The target is a YraN family protein from an Acidimicrobiia bacterium, and the binder is a 65-residue minibinder.

Target sequence: MTVQNRPIINVFPTRIAAHRLRLGSLGEQLAADFLERRGLKILDRNVRIGRGEVDLIATDGKSRFVVEVKTGLETPDDHPRWNFTDRKADQVLSMARRLGMRRVDLVTVAVREDGIRIDWSPRVI

Starting binder sequence: QNTFTIIDEGNKVLISPQGPFKQAASKYLEAIKATDISEEEKDKKINSLLDFILEKTREGLKKIQ

Predicted starting complex, target first:
């Protein structure tokens, strides 16, 4: 019997990730709405830079900046902000620099038992 | 009828469903942890609850100042 040595990742991850991708997309919509209600303007969304993607580009009227959006479940043992690692921060800053921007903001959208919590951390990098 | 309680602290906001909708977030968290249904059925329940929660939260956000 000969086994083809292709990566298995093409078979398994798509089913597990489906609702998380949907959650991420809706979280980005909520973050954009929140920032607009705070007087910011959303200039672009889901901007591809090389192999990566910037979630939102926003302006306060003085400068343009990148907004990273992290959405997920908040439990005693988990929070969506914990997915904003040092490695991810470096990737997002690198993409922001390629767009001519120095500022990165973080918005977390946490699903909690008592509702949805949105936290905006300006200049998180 | 007010379907949300909104607590706005500037950079932080909590949008809490009210009345019949208050349980939606709790049911979503319960579905994540469920072990008595298939993963496929769990995913369907999760997506349905999540769509409801997030769409209603988006409605609530339009009401903040």
């Amino acid at each position: 019997m000969t086994v083809q040595n292709r990566p298995i990742i093409n078979v398994f991850p798509t089913r597990i990730a489906a609702h998380r991708l949907r959650l991420g997309s809706l979280g980005e919509q909520l973050a954009a709405d929140f920032l607009e209600r705070r007087g910011l303007k959303i200039l672009d969304r889901n901007v591809r830079i090389g192999r990566g993607e910037v979630d939102l580009i926003a302006t306060d009227g003085k400068s343009r900046f990148v907004v990273e959006v992290k959405t997920g479940l908040e439990t005693p043992d988990d929070h969506p902000r914990w997915n904003f690692t040092d490695r991810k921060a470096d990737q997002v800053l690198s993409m922001a620099r390629r767009l001519g921007m120095r500022r990165v903001d973080l918005v977390t959208v946490a699903v909690r038992e008592d509702g949805i919590r949105i936290d905006w951390s300006p200049r998180v990098i | 009828q007010n379907t949300f309680t909104i607590i706005d602290e500037g950079n932080k906001v909590l949008i809490s469903p009210q009345g019949p909708f208050k349980q939606a977030a709790s049911k979503y968290l319960e579905a994540i942890k469920a072990t008595d249904i298939s993963e496929e059925e769990k995913d369907k329940k999760i997506n349905s609850l999540l769509d409801f929660i997030l769409e209603k939260t988006r409605e609530g956000l339009k009401k903040i100042q």

All structures and binding changes described here come from computer prediction, not from laboratory measurement.

### Step 1: Y28H

Tyr28 sits on the binder's first helix, where its ring packs against the target's Val111. The mutation replaces it with histidine, which is smaller and more polar.

The mutant is predicted to bind worse, so the parent sequence keeps Tyr28. His28 makes no lasting contact with the target. The likely reason is that histidine is a poorer partner than tyrosine for a nonpolar residue such as Val111.

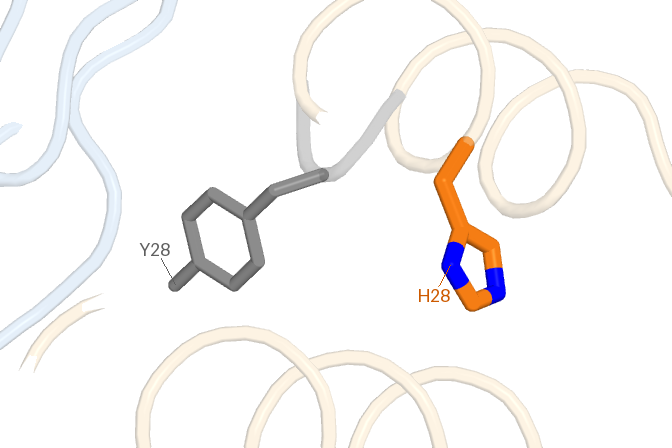
Close-up of Y28H, with the old side chain in gray and the new one in orange; the old binder is laid onto the new pose, and no target residue (blue) is near enough to be drawn. Throughout, dashed lines are the polar contacts of just the one model drawn; the discussion ignores those that don't recur across predictions.

### Step 2: L29F

Next along the same helix is Leu29, which packs on the target's Glu113. The mutation keeps the side chain nonpolar but makes it larger and aromatic.

Predicted binding is stronger, and L29F enters the parent sequence. Phe29 now packs on Leu73, Val111, Arg112 and Glu113 of the target, while binder Ile64 gains contact with the target's Phe34. The larger ring probably helps by covering more of the target's surface, including two nonpolar residues that Leu29 did not reach.

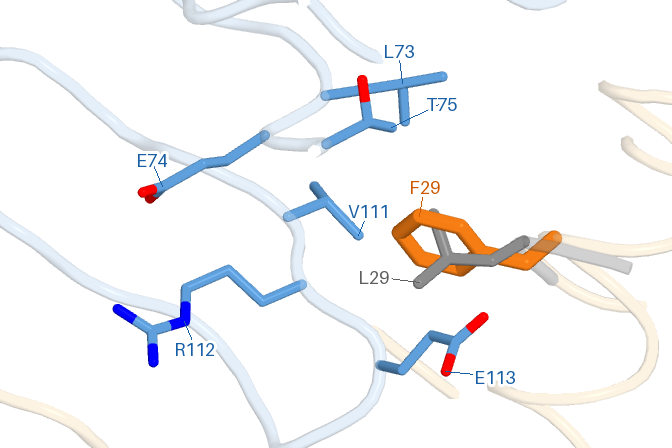
Close-up of L29F with the target's Leu73, Glu74, Thr75, Val111, Arg112 and Glu113.

### Step 3: I64Q

Ile64 lies in the loop after the binder's second helix and packs on the target's Phe34 and Arg37. The mutation puts a polar side chain of similar length there.

The modelled interaction gets weaker, and Ile64 stays. Gln64 still packs on Arg37, and its backbone hydrogen-bonds to that residue, but contact with Phe34 is gone. Polar glutamine is probably a poor substitute for isoleucine beside an aromatic ring.

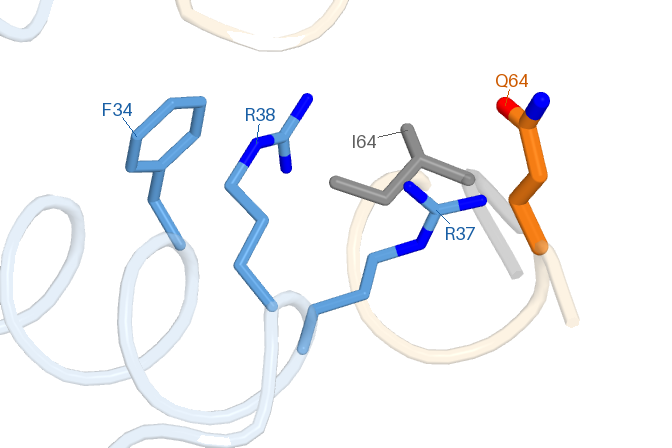
Close-up of I64Q with the target's Phe34, Arg37 and Arg38.

### Step 4: Y28E/T57S

Two mutations are made together. Tyr28 on the first helix packs on the target's Leu73 and Val111; Thr57 on the second helix packs on Leu30 and Ile116. The first becomes a negatively charged glutamate, the second a smaller serine.

The pair is predicted to bind far worse, and neither mutation is kept. Glu28 finds no stable partner, Ser57 keeps only faint contact, and the binder shifts on the target. Phe29 loses Val111, Arg112 and Glu113. A charged residue facing Leu73 and Val111 is a plausible cause, but the two mutations are not separated.

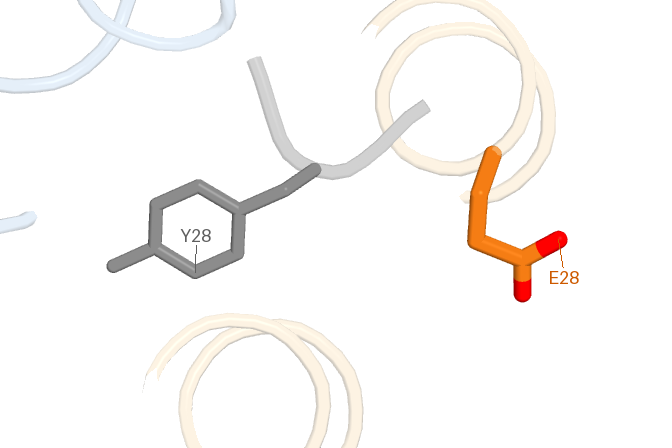
Close-up of Y28E, with the old binder laid onto the new pose and no target residue near enough to be drawn.

### Step 5: K62I

Lys62, near the end of the second helix, has only slight contact with the target's Arg37. The mutation exchanges its charged side chain for a nonpolar one.

Predicted affinity decreases, and Lys62 remains in the parent sequence. Ile62 has no steady contact, and its neighbors Leu61 and Ile64 both lose Phe34. The weaker result may reflect this loosening around Phe34 more than the loss of Lys62's own slight contact.

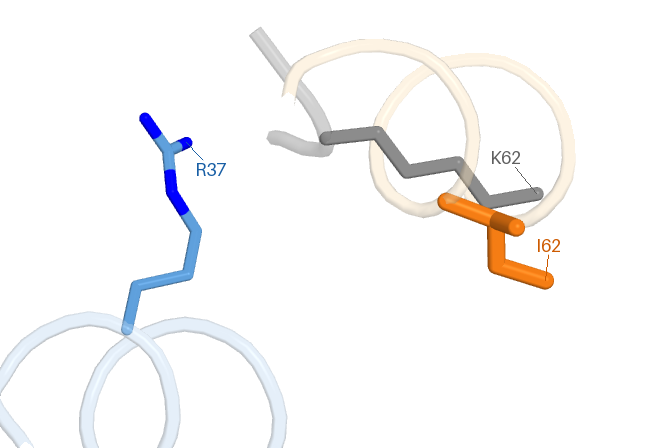
Close-up of K62I with the target's Arg37.

### Step 6: L14F/L54Y

Leu14, on the binder's second strand, packs on the target's Gly115 and Arg117. Leu54, on the second helix, packs on Leu26 and Leu30. Both become aromatic, and tyrosine also brings a hydroxyl group.

The double mutant is predicted to bind more tightly, and both changes are carried forward. Phe14 now packs on Arg112, Asp114, Gly115, Ile116 and Arg117. Tyr54 keeps its leucine contacts and adds packing and a hydrogen bond to Gln29. Greater aromatic coverage probably contributes, though the share of each mutation is unknown.

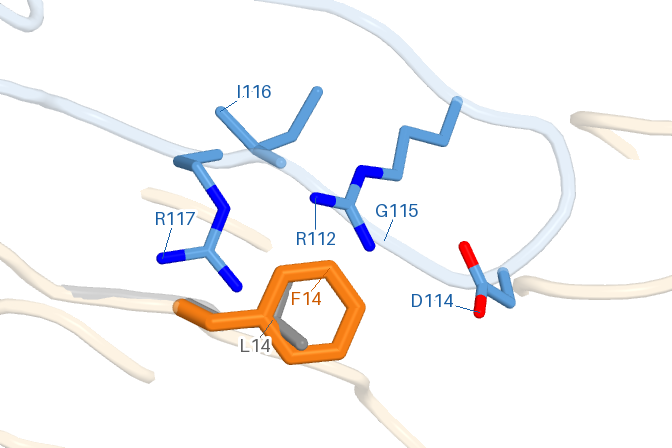
Close-up of L14F with the target's Arg112, Asp114, Gly115, Ile116 and Arg117.

### Step 7: L50H

Leu50, on the second helix, packs on the target's Arg22 and Leu23. The mutation introduces a more polar ring.

Predicted binding is essentially unchanged, and the parent sequence keeps Leu50. His50 still packs on Arg22 but exchanges Leu23 for Leu26, while binder Phe21 loses Ile116. One set of contacts largely replaces another, which may be why the balance hardly moves.

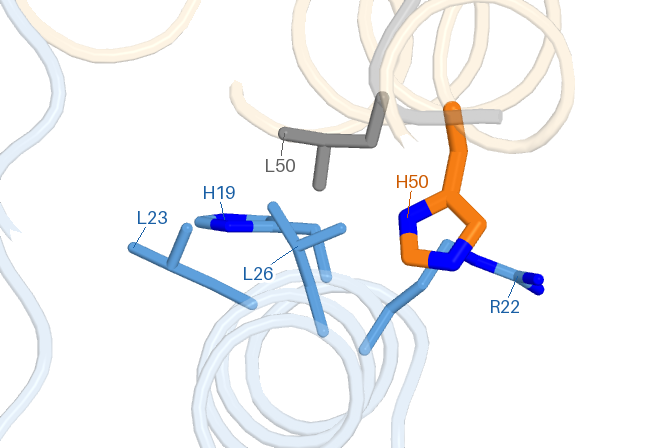
Close-up of L50H with the target's His19, Arg22, Leu23 and Leu26.

### Step 8: D8Q/F14W

Asp8, on the first strand, forms a salt bridge with the target's Arg38. Phe14 packs on Arg112 and the stretch from Asp114 to Arg117. Here Asp8 becomes uncharged glutamine and Phe14 becomes the larger tryptophan.

The pair is predicted to bind more weakly, and both original residues stay. Trp14 touches the same five target residues as Phe14, whereas Gln8 has no steady partner. Losing the attraction between opposite charges is a likely contributor, although an effect of the bulkier tryptophan cannot be excluded.

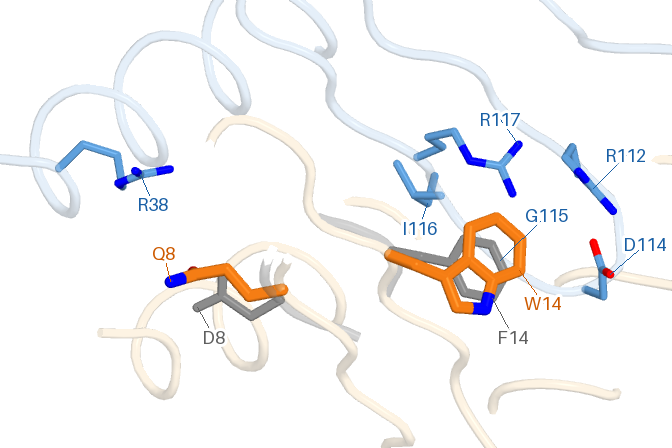
Close-up of D8Q/F14W with the target's Arg38, Arg112, Asp114, Gly115, Ile116 and Arg117.

### Step 9: N47T

Asn47, on the second helix, lightly touches the target's His19 and Arg22. Threonine is also polar but has a different shape and carries a methyl group.

The mutant is predicted to bind worse, and Asn47 is retained. Thr47 does gain contacts: it packs on Leu21, and its side chain hydrogen-bonds to the backbone of Leu23. Yet the binder shifts, Val13 loses Ile118, and Phe21 loses Gly115 and Ile116. Those losses probably outweigh the local gains.

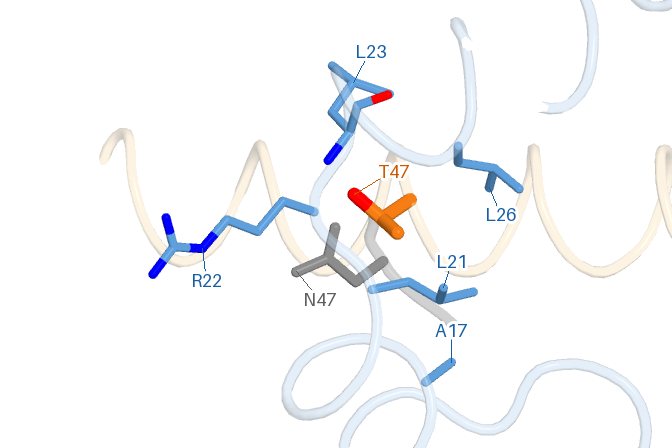
Close-up of N47T, with the old binder laid onto the new pose and the target's Ala17, Leu21, Arg22, Leu23 and Leu26.

### Step 10: F21L/K62F

Phe21, on the first helix, packs on the target's Gly115 and Ile116. Lys62 contributes a backbone hydrogen bond to Arg37. The first mutation removes an aromatic ring, and the second adds one.

The modelled interaction gets weaker, and neither mutation is adopted. Both new residues lack steady target contacts, and the binder shifts. Leucine's smaller side chain may leave the Gly115–Ile116 surface uncovered, but the loss at position 62 could matter as well.

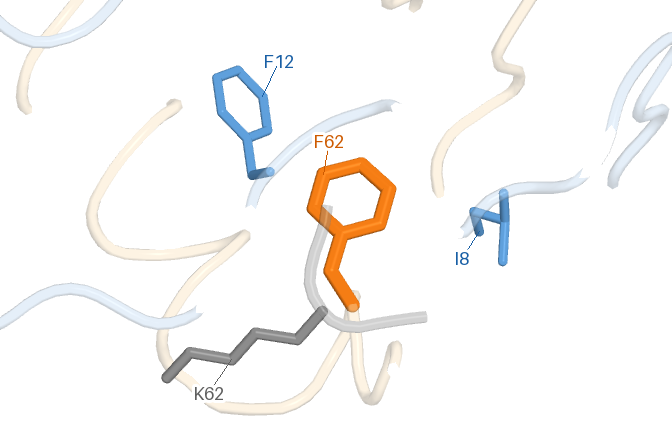
Close-up of K62F, with the old binder laid onto the new pose and the target's Ile8 and Phe12.

### Step 11: I64A

Ile64 packs on the target's Phe34 and Arg37, and its backbone hydrogen-bonds to Arg37. Alanine keeps the position nonpolar but removes most of the side chain.

Predicted binding is weaker, so Ile64 stays in the parent sequence. Ala64 has no steady target contact, and Leu61 also loses Phe34. Alanine is probably too small to fill the space beside Phe34 and Arg37.

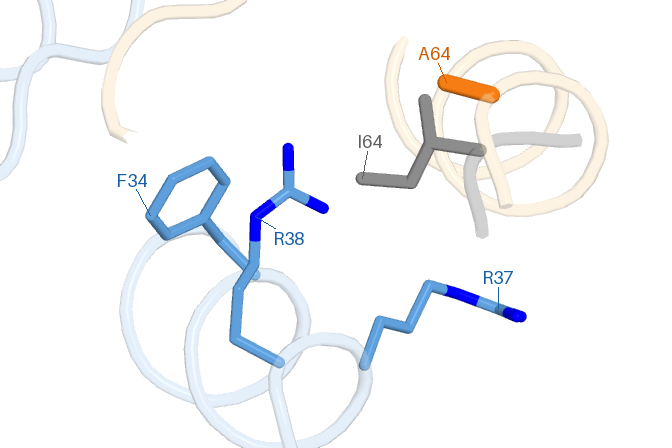
Close-up of I64A with the target's Phe34, Arg37 and Arg38.

### Step 12: D8R/F29D

Asp8 holds its salt bridge with the target's Arg38, and Phe29 packs on Leu73, Val111, Arg112 and Glu113. The mutations reverse the charge at position 8 and replace the ring at position 29 with a short, negatively charged side chain.

Predicted affinity decreases, and both changes are dropped. Arg8 has no steady contact, and Asp29 only grazes Leu73. Two unfavorable features are likely: arginine facing arginine, and a charge where nonpolar packing had been. Their separate effects are unknown.

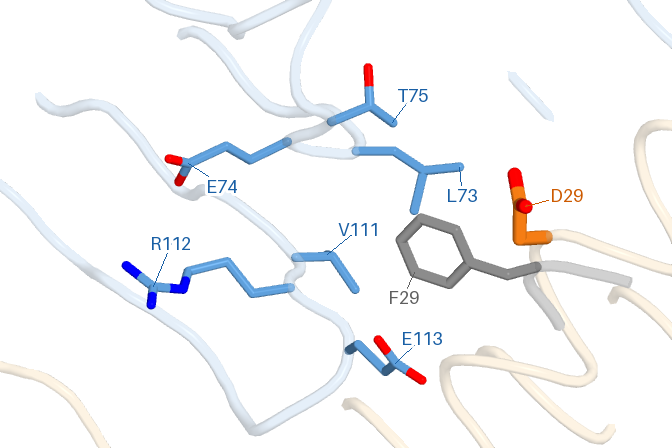
Close-up of F29D with the target's Leu73, Glu74, Thr75, Val111, Arg112 and Glu113.

### Step 13: F29Y/L50M

Phe29 packs on the same four target residues, and Leu50 on Arg22 and Leu23. Tyrosine adds a hydroxyl group to the ring; methionine is a more flexible nonpolar side chain.

The double mutant is predicted to bind far worse, and the parent sequence is unchanged. The binder shifts, leaving Tyr29 with only a slight touch on His19, while Met50 moves to Ile16 and Ala17. Phe21 also loses Gly115 and Ile116. The contacts show a broad rearrangement but not which mutation starts it.

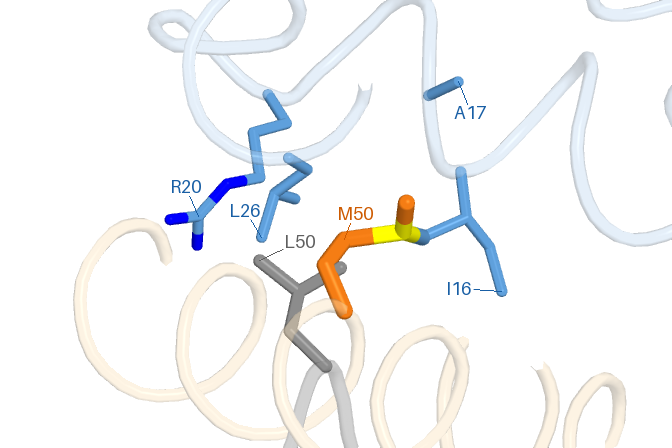
Close-up of L50M, with the old binder laid onto the new pose and the target's Ile16, Ala17, Arg20 and Leu26.

### Step 14: I15Q/D43L

Ile15, on the binder's second strand, forms a backbone-to-backbone hydrogen bond with the target's Ile116. Asp43, on the second helix, makes a salt bridge with Arg15 and packs on Ala18. The mutations put a polar residue in the strand and a nonpolar one on the helix.

Predicted binding is much weaker, and both original residues are kept. Gln15 loses the backbone bond, and Leu43 packs on Arg15 without the salt bridge. Losing the opposite-charge pairing probably hurts, but the strand is disturbed too, so the damage cannot be assigned to one mutation.

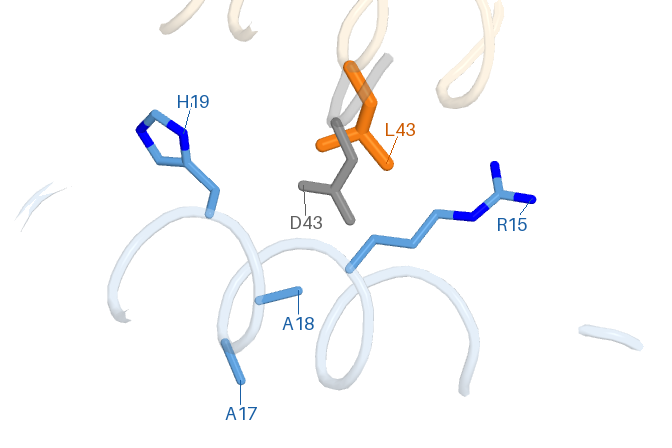
Close-up of D43L with the target's Arg15, Ala17, Ala18 and His19.

### Step 15: K42R/Y54L

Lys42, on the second helix, has no steady target contact. Tyr54 packs on the target's Leu26, Gln29 and Leu30 and hydrogen-bonds to Gln29. The first mutation preserves positive charge; the second restores the starting leucine.

The pair is predicted to bind better, and both mutations join the parent sequence. Leu54 gives up the hydrogen bond but keeps all three packing contacts. Arg42 packs on Arg15 despite their like charges, and Tyr28 gains a hydrogen bond to His19. The contacts do not show which change brings the gain.

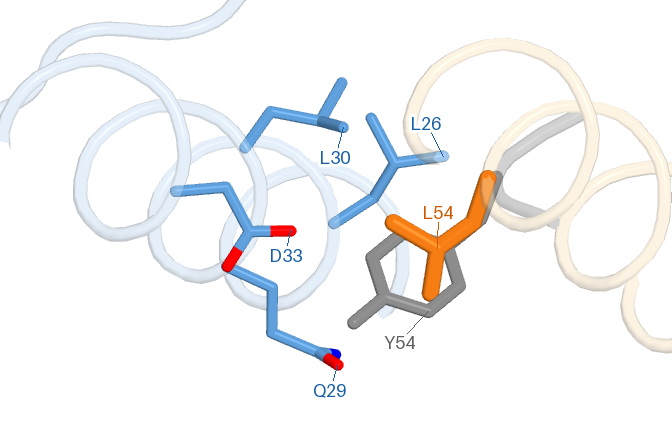
Close-up of Y54L with the target's Leu26, Gln29, Leu30 and Asp33.

### Step 16: K63L

Lys63, near the end of the second helix, makes no steady contact with the target. The mutation replaces its positive charge with a nonpolar side chain.

The mutant is predicted to bind more tightly, and K63L is carried forward. Leu63 itself still touches nothing on the target. Elsewhere, Glu39 packs on Arg15, and the backbone of Gln65 hydrogen-bonds to Arg38. These contacts accompany the gain, but they do not explain how position 63 produces it.

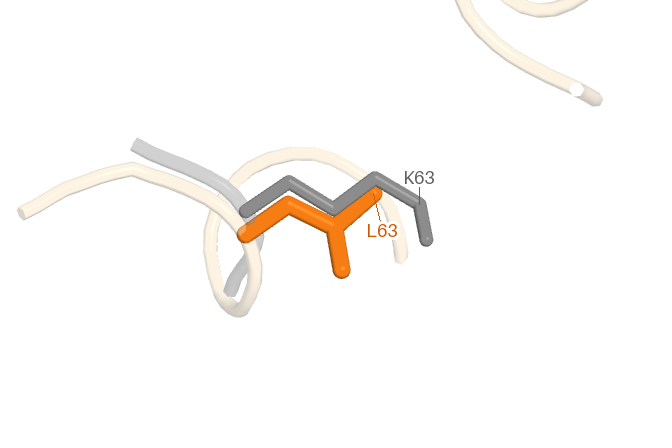
Close-up of K63L, with no target residue near enough to be drawn.

### The final design and what the target wants

The last parent sequence is the best overall. It carries L14F, L29F, K42R and K63L, and is predicted to bind far better than the starting design.

Final binder sequence: QNTFTIIDEGNKVFISPQGPFKQAASKYFEAIKATDISEEERDKKINSLLDFILEKTREGLKLIQ

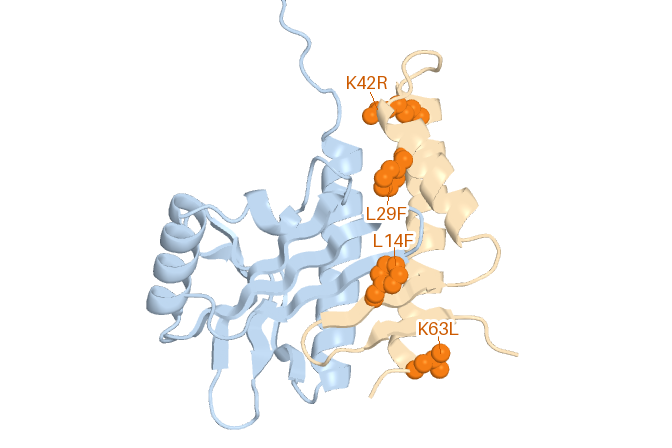
The whole final complex, with the target in pale blue, the binder in pale orange and the side chains that differ from the start as orange spheres.

The predictions favor an aromatic first helix. Phe29 suits the surface formed by the target's Leu73, Val111, Arg112 and Glu113, and Tyr28 is better kept than changed to histidine. Charged replacements at either position appear only in weaker designs, though always alongside another mutation. Phe21 also seems worth keeping for its packing on Gly115 and Ile116.

On the second strand, Phe14 covers the target from Arg112 to Arg117; a larger tryptophan gave no evident benefit when tested together with D8Q. The strand's backbone bonds to Ile116 and Ile118 are worth preserving.

At the target's arginines, acidic residues are the natural match: Asp8 for Arg38, Asp43 for Arg15 and Asp51 for Arg22. Changes at Asp8 and Asp43 accompany weaker predictions, but always in pairs; Asp51 is untested.

Near the binder's end, Ile64 needs both bulk and nonpolar character beside Phe34 and Arg37, since glutamine and alanine each weaken the prediction. Lys62 is best left alone, as is Asn47 on the second helix. Position 50 tolerates histidine, and position 54 accepts leucine or tyrosine within improving pairs.

What to avoid, then, is placing charge against the nonpolar patches, shrinking side chains that fill them, or giving up acidic partners for arginine. The gain from K63L is a reminder that a position without direct contacts can still matter to the prediction.